Client: The target is a DUF3630 domain-containing protein from Alteromonas.

Target sequence: MPPHAANLTHAIQLTEHGVTLALPLPQTPLKTQQWVAQFGARFALNLGEPDWGADRYQIALSNEVVSCLLCIEWLCEAIWLEPLGASQSPQQLHRYLIDRLKTENA

Starting nanobody: QLQLVESGGGLVQAGGSMRLSCAASGFIGDYTVGWHRQAPGKQRELVAKIAGSSTDYDDSVKGRFTISRDNTKNTVYLQMNSLKVEDTAVYYCAAILVEGDEFRFYWGQGTQVTVSS

Computed backbone of the complex, before any changes:
Amino acid sequence: MPPHAANLTHAIQLTEHGVTLALPLPQTPLKTQQWVAQFGARFALNLGEPDWGADRYQIALSNEVVSCLLCIEWLCEAIWLEPLGASQSPQQLHRYLIDRLKTENA
Amino acid sequence: QLQLVESGGGLVQAGGSMRLSCAASGFIGDYTVGWHRQAPGKQRELVAKIAGSSTDYDDSVKGRFTISRDNTKNTVYLQMNSLKVEDTAVYYCAAILVEGDEFRFYWGQGTQVTVSS
């Protein structure tokens, strides 16, 4: 994710089951790995082990506050996050991401 | 290079059935294959996909559409039952496989499906 700063708040959309990212999809496996590393750094999330399928990429992202699965599916043209764990909710995940955007680095 | 050719589209009355075919120029069994549709003035949407023996469907077509594959013919099918006017669209098949540093991603040219009331 070298996601552009413009309208990132609008690109991060709460859904019933998680958070959808209305952002351009990375176009190669290498760019996908770079995108995810940048996303993790931007939102202070530790990267788990990546899982590659034919049209789908997924990776667990977590820290002391949130735990989620980041998914990219090229046939669907979609990027989204699903909360992981019984105490994790789409609303909490969305709030974490939005709050992190508002907190400019010092 | 993989070529994909859709066929089987046409005019059908609401409530009717139609089967679309996506014939590949080579072995397609390692690919994930999807059926997409684009109605006039709308964005293209994935309606069904198949990867190995696993299938998945958009909610708008669950229970009415069935995706299947015949690897001996290198062909993927979309069986469409209980058709509605809102199913009217150009239907495309697409195939993707991750190979090395590249996505191998191919689209067909599309076949028109028109559902009349």
């Amino acid at each position: 994710m070298p996601p552009h700063a413009a309208n990132l708040t609008h690109a991060i959309q709460l859904t019933e089951h998680g958070v959808t990212l209305a952002l351009p999809l990375p176009q190669t496996p290498l760019k996908t790995q770079q995108w995810v590393a940048q996303f993790g750094a931007r939102f202070a999330l530790n990267l788990g082990e990546p899982d590659w399928g034919a049209d789908r990429y997924q990776i667990a992202l977590s820290n002391e506050v949130v735990s989620c699965l980041l998914c990219i599916e090229w046939l669907c043209e979609a990027i989204w996050l699903e909360p992981l764990g019984a105490s994790q909710s789409p609303q909490q995940l969305h709030r974490y991401l939005i709050d992190r955007l508002k907190t400019e680095n010092a | 290079q993989l070529q994909l050719v859709e066929s089987g589209g046409g005019l059908v009355q609401a409530g009717g059935s139609m089967r679309l075919s996506c014939a590949a120029s080579g072995f397609i069994g390692d690919y994930t294959v999807g059926w997409h549709r684009q109605a006039p003035g709308k964005q293209r949407e994935l309606v069904a996909k198949i990867a190995g023996s696993s299938t998945d469907y958009d909610d708008s077509v669950k229970g009415r559409f069935t995706i299947s594959r015949d690897n001996t013919k290198n062909t993927v099918y979309l069986q469409m039952n209980s058709l509605k006017v809102e199913d009217t669209a150009v239907y495309y098949c697409a195939a993707i496989l991750v190979e090395g540093d590249e996505f191998r991603f191919y689209w067909g040219q599309g076949t028109q499906v028109t559902v009349s009331s």

Consultant: Every structure and outcome here is a prediction, with no measured affinity behind it.

Client: Numbering sequentially along each chain, the first variant takes the binder's Val98 to Ser and Glu102 to Phe, both in CDR3. How does it fare?

Consultant: The starting nanobody cannot be placed reliably on the target, so what its residues touch is unknown. This variant ranks lower and has no dependable pose either. It trades a hydrophobic side chain for a hydroxyl and a charge for a ring, and the effects cannot be separated. The start remains the parent sequence, meaning the best design so far, on which the next swap is made.

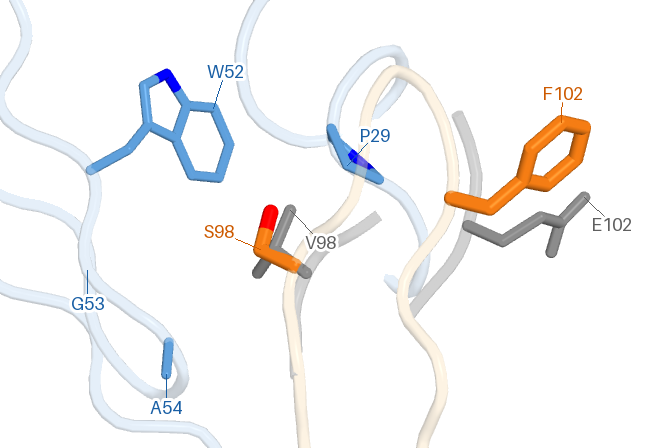
Val98 to Ser and Glu102 to Phe, with old side chains gray, new ones orange, and target residues Pro29, Trp52, Gly53 and Ala54 blue. In every panel, a dashed line is a polar contact in that particular model; the text follows the consensus of the predictions, so the two can differ.

Client: What about Val33 to Tyr in CDR1, with Lys49 to Ser in CDR2?

Consultant: Predicted affinity is lower. The pair adds aromatic bulk to one loop and removes a positive charge from another, but the placement is too uncertain to show which matters.

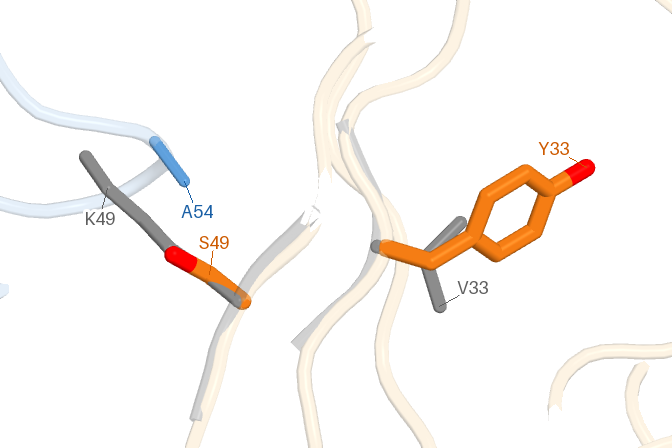
Val33 to Tyr and Lys49 to Ser with target Ala54, the old binder overlaid on the new pose.

Client: And Thr32 to Lys alone, in CDR1?

Consultant: That is expected to be a weaker binder. A long, positive side chain may suit this spot less than a small hydroxyl-bearing one, though there are no trustworthy contacts to confirm it.

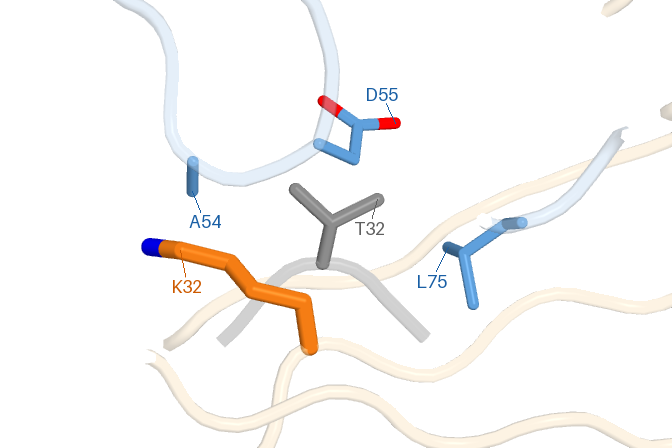
Thr32 to Lys, shown with target Ala54, Asp55 and Leu75.

Client: How about Val98 to Thr and Phe103 to Thr, in CDR3?

Consultant: The predicted effect is negative, and the pose stays unresolved. Threonine keeps valine's branched shape but adds polarity, and it is much smaller than phenylalanine, so lost hydrophobic surface is a possible cause.

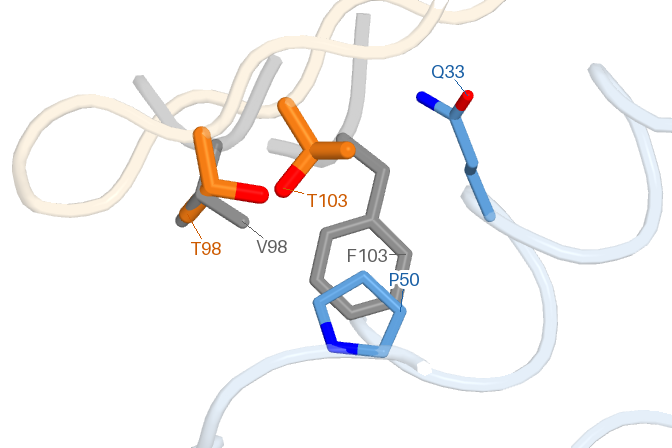
Val98 to Thr and Phe103 to Thr with target Gln33 and Pro50, the old binder overlaid on the new pose.

Client: What happens with Gly34 to Val in CDR1, plus Val98 to Ile?

Consultant: The pair ranks lower, again without a reliable placement. Isoleucine is only a little larger than valine, while replacing glycine adds bulk and restricts the backbone. Either could be responsible.

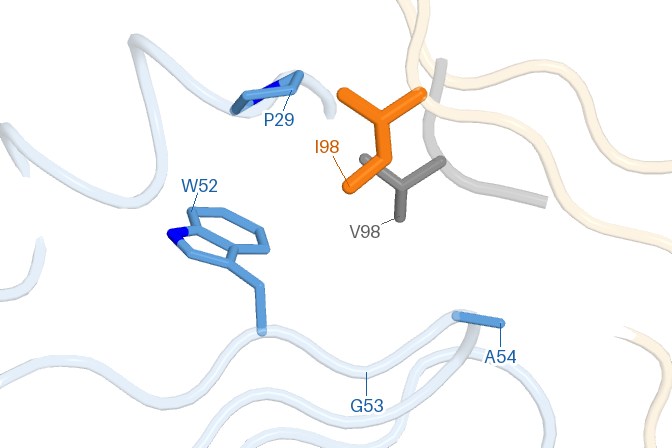
Val98 to Ile, shown with target Pro29, Trp52, Gly53 and Ala54.

Client: And Gly34 to Ile, with Ile96 to Leu in CDR3?

Consultant: Predicted affinity is lower, with no contacts to explain it. Both variants that put a branched side chain at 34 fall behind, which may point to a preference for glycine, but neither tests that swap alone.

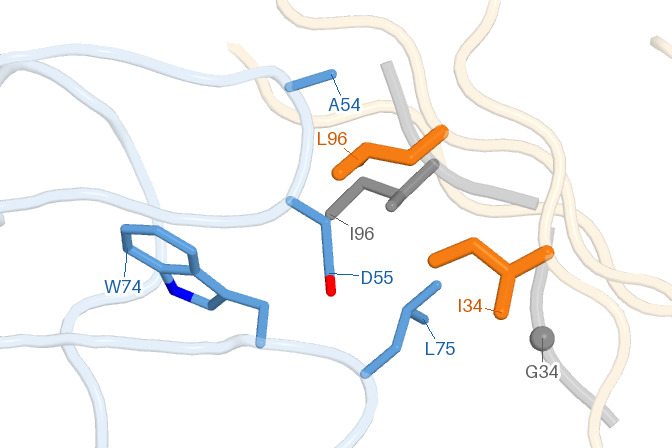
Gly34 to Ile and Ile96 to Leu, shown with target Ala54, Asp55, Trp74 and Leu75.

Client: What does Val98 to Glu do by itself?

Consultant: It gives what is expected to be a weaker binder. The pose is uncertain, but as a single swap it suggests that position 98 prefers a compact hydrophobic group to a longer, charged one.

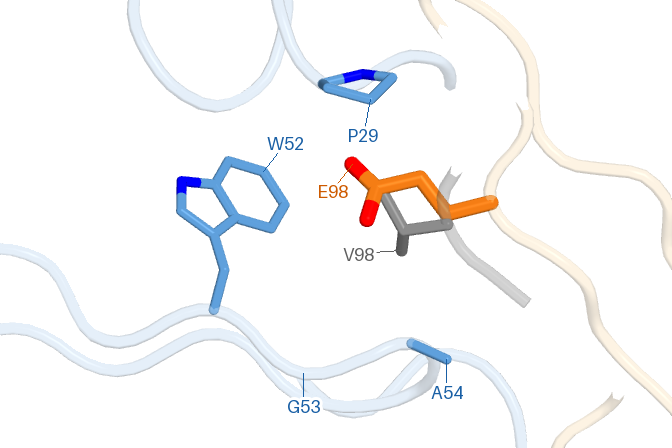
Val98 to Glu, shown with target Pro29, Trp52, Gly53 and Ala54.

Client: How do Thr32 to Leu and Lys49 to Tyr fare together?

Consultant: They rank lower than the parent sequence. A small polar residue and a charged one both give way to more hydrophobic groups, but without a credible pose the cause stays open.

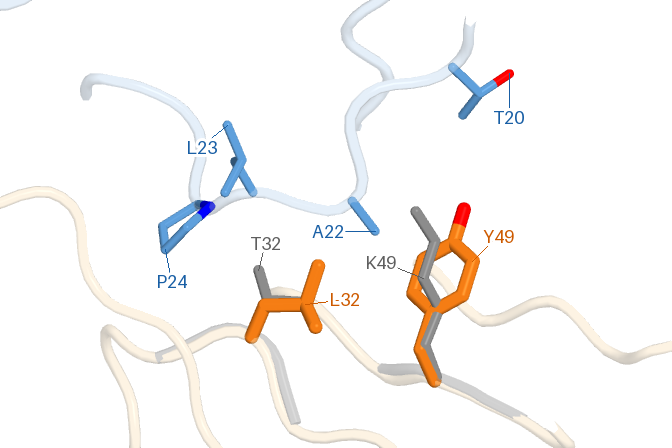
Thr32 to Leu and Lys49 to Tyr with target Thr20, Ala22, Leu23 and Pro24, the old binder overlaid on the new pose.

Client: And Thr32 to Asn, with Ala94 to Phe at the base of CDR3?

Consultant: The predicted effect is negative, and the binder still has no settled position. Every replacement of Thr32 so far accompanies a drop, although here a large ring in alanine's place could equally be the cause.

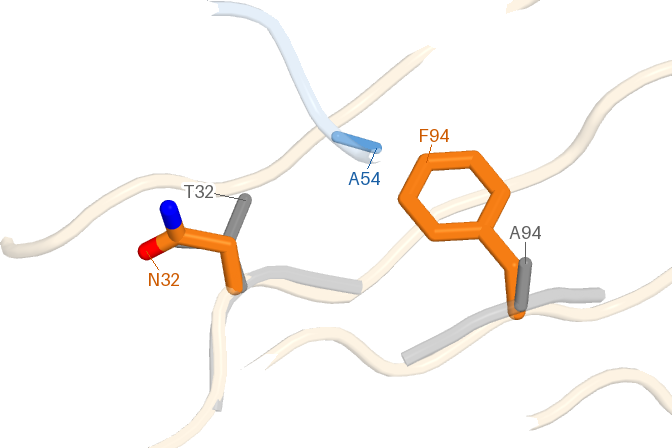
Thr32 to Asn and Ala94 to Phe with target Ala54, the old binder overlaid on the new pose.

Client: What about Ile96 to Val and Phe103 to Glu?

Consultant: This variant ranks lower, so the start is still the parent sequence. Both swaps take hydrophobic surface from CDR3, a plausible cost that the uncertain pose cannot confirm.

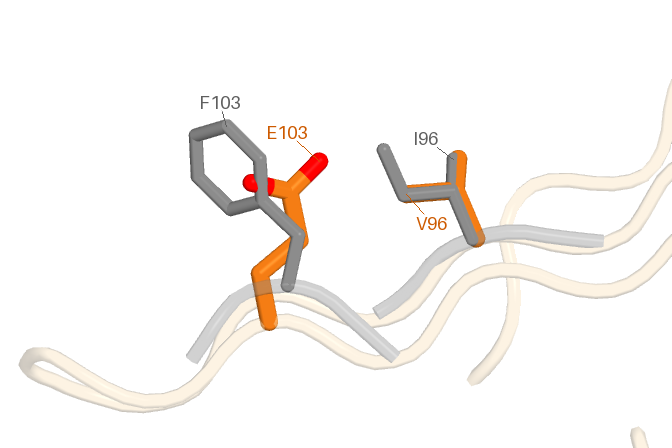
Ile96 to Val and Phe103 to Glu, the old binder overlaid on the new pose, with no target residue near enough to draw.

Client: And Glu99 to Ser, in CDR3?

Consultant: Like the other starting residues, Glu99 has no assignable contacts. The variant ranks higher and becomes the parent sequence. The binder now takes a well-defined pose, with Ser99 just brushing the target's Pro29 and Trp52. Since serine contributes so little contact, the benefit probably comes from removing a long, charged side chain beside those nonpolar residues.

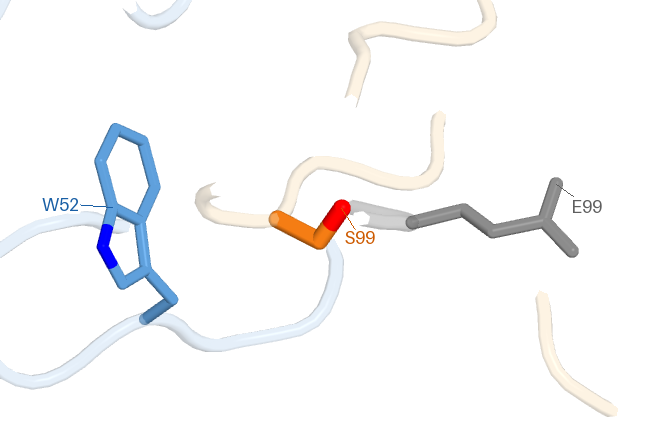
Glu99 to Ser with target Trp52, the old binder overlaid on the new pose.

Client: With Ser99 in place, what does Asp101 to Gly do?

Consultant: Asp101, also in CDR3, only grazes the target's Pro29. Predicted affinity is lower with glycine, and the pose becomes unreliable again. Such a light contact does not explain that; glycine may make the loop too flexible, or the aspartate may help hold its shape.

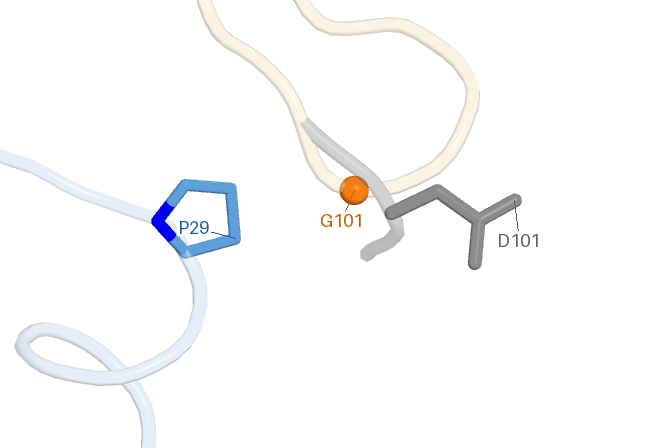
Asp101 to Gly, shown with target Pro29.

Client: How about Ile96 to Leu with Gly100 to Glu?

Consultant: In the parent sequence, Ile96 rests against the target's Asp55, Trp74 and Leu75, while Gly100, further along CDR3, skims its Pro29, Gln33 and Trp52. The variant is expected to be a stronger binder, and both swaps carry forward.

Leu96 keeps the same partners, Glu100 lies against Trp52, and the binder's Phe105 reaches Leu75. In exchange, the binder's Leu97 and Phe103 lose their packing with target Ala54 and Trp52 respectively, and Val98 loses a backbone hydrogen bond to Ala54. Glutamate's methylene groups may give the tryptophan ring a surface that glycine lacks, but neither swap is isolated. Leu96 also appears in the lower-ranked variant with Ile34, so its context seems to matter.

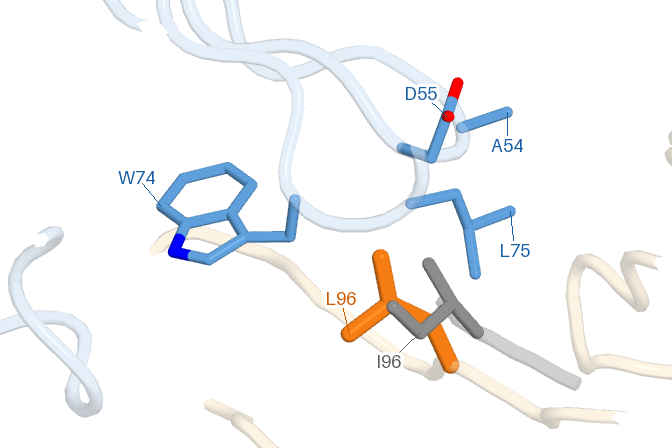
Ile96 to Leu, shown with target Ala54, Asp55, Trp74 and Leu75.

Client: What happens with Leu96 to Phe and Ser99 to Thr?

Consultant: Leu96 sits against the target's Asp55, Trp74 and Leu75, and Ser99 lightly meets its Pro29 and Trp52. Predicted affinity is far higher, making this the new parent sequence.

Phe96 presses on Trp74 and Leu75 but no longer on Asp55, while Thr99 stays as peripheral as serine. The binder's Thr32 gives up its contact with Leu75 and hydrogen-bonds to both the side chain and the backbone of Asp55. Framework His36 now meets Leu75, Phe105 leaves it, and the binder's Lys49 loses a salt bridge to Asp55. The aromatic ring plausibly fits the hydrophobic patch better and lets Thr32 settle against Asp55, though Thr99 may share the credit.

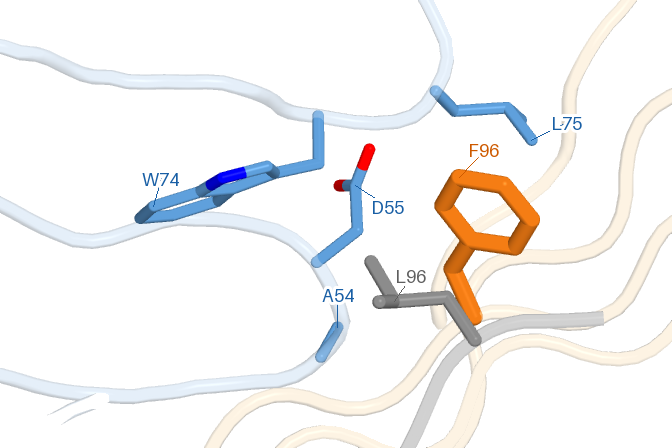
Leu96 to Phe, shown with target Ala54, Asp55, Trp74 and Leu75.

Client: And Val98 to Asp?

Consultant: In the current parent sequence, Val98 nestles among the target's Trp52, Asp55, Arg56 and Trp74, and its backbone hydrogen bond to Ala54 is present. The predicted effect is strongly negative, and no reliable pose remains. Burying a carboxylate among tryptophans and beside Asp55 is probably costly, even with Arg56 nearby. That agrees with the earlier result for glutamate at this position.

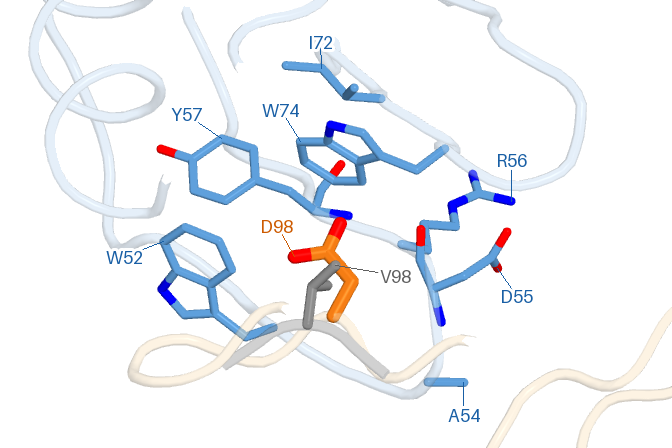
Val98 to Asp, overlaid on the parent sequence's pose, with target residues including Trp52, Asp55, Arg56 and Trp74.

Client: What about Phe105 to Met, near the end of CDR3?

Consultant: Phe105 leans on the target's Trp74. With methionine, the design ranks far lower. Met105 still touches Trp74, but the binder's Thr32 trades its hydrogen bonds to Asp55 for contact with Leu75, and Val98 parts from target Arg56. Salt bridges appear from binder Arg44 to target Glu77 and from binder Lys49 to target Asp55, without making up the difference. A flat, rigid ring against Trp74 may hold the binder in position better than a flexible thioether does.

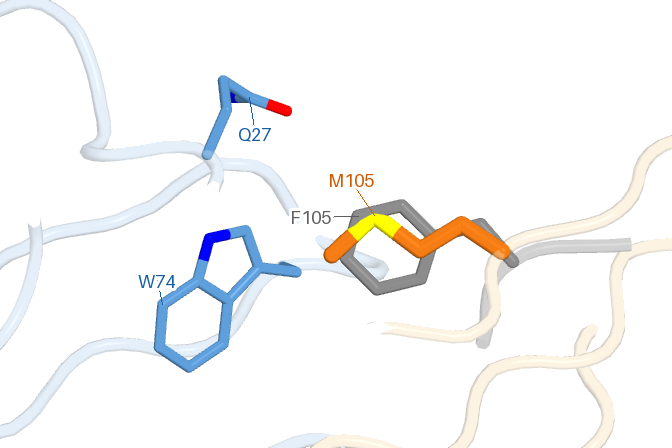
Phe105 to Met, shown with target Gln27 and Trp74.

Client: And Phe96 to Leu together with Val98 to Ser?

Consultant: Phe96 covers the target's Trp74 and Leu75, and Val98 contacts its Trp52, Asp55, Arg56 and Trp74 while pairing with the Ala54 backbone. This is expected to be a much weaker binder, so neither swap is kept.

Leu96 touches Asp55, Trp74 and Leu75, but Ser98 makes only glancing contact with target Trp52, Gly53, Ala54 and Trp74, and the binder's Leu97 comes away from Ala54. As with Met105, Thr32 exchanges its Asp55 hydrogen bonds for Leu75, and the same salt bridges form. Poorer filling of the hydrophobic site is the likely cause, with each swap's share unknown.

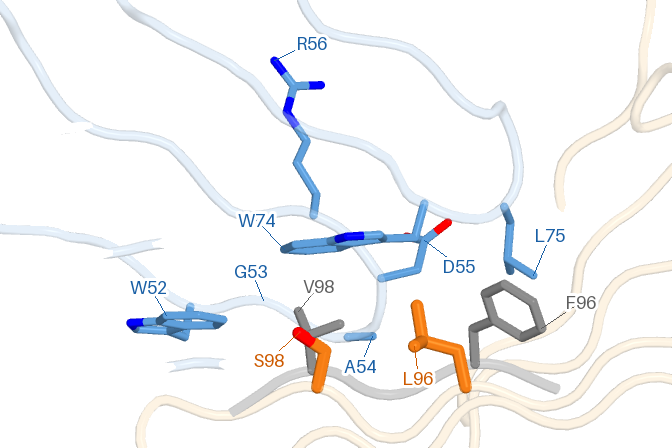
Phe96 to Leu and Val98 to Ser, with target residues including Trp52, Ala54, Asp55, Trp74 and Leu75.

Client: Which design ranks highest overall?

Consultant: The one that differs from the start by Ile96 to Phe, Glu99 to Thr and Gly100 to Glu. Its predicted affinity is far higher than the start's, and its interface is modelled with confidence.

Final sequence: QLQLVESGGGLVQAGGSMRLSCAASGFIGDYTVGWHRQAPGKQRELVAKIAGSSTDYDDSVKGRFTISRDNTKNTVYLQMNSLKVEDTAVYYCAAFLVTEDEFRFYWGQGTQVTVSS

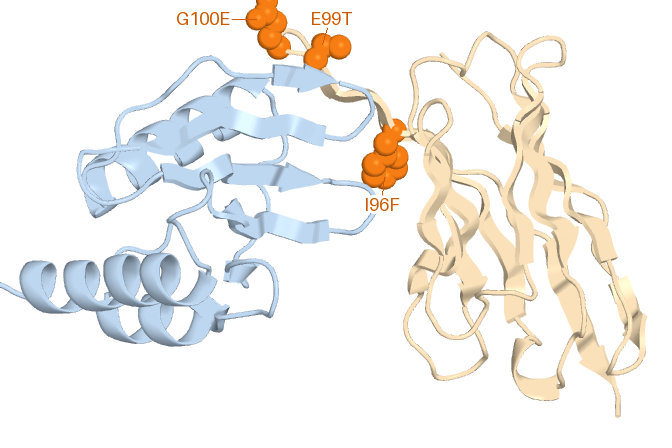
The whole final complex, with the target pale blue, the binder pale orange, and side chains that differ from the start as orange spheres.

Client: So what does this target want from a binder?

Consultant: The predictions favor a hydrophobic CDR3 spread over the target's Trp52, Trp74 and Leu75. On the binder, that means aromatic rings: Phe96 on Trp74 and Leu75, Phe105 on Trp74, and Phe103 across both tryptophans and the target's Gln27 to Pro29. Position 98 does best with a compact, nonpolar valine whose backbone pairs with target Ala54, against which Leu97 also rests. Framework His36 and Leu46 extend the cover over Leu75, with Leu46 also reaching target Cys76.

Around that core, they favor a small hydrogen-bonding threonine at binder position 32 for target Asp55, and Lys49 for a salt bridge to target Glu73. A small, neutral residue suits position 99, and glutamate is accommodated at 100 against Trp52.

They argue against an acidic residue at 98, glutamate at 99, lysine at 32, glycine at 101 and methionine at 105. Other polar residues at 98, polar residues at 103 and bulk at 34 also look unfavorable, though only from paired swaps. Added salt bridges are not expected to compensate for losing the snug hydrophobic fit and the hydrogen bonds from Thr32 to Asp55.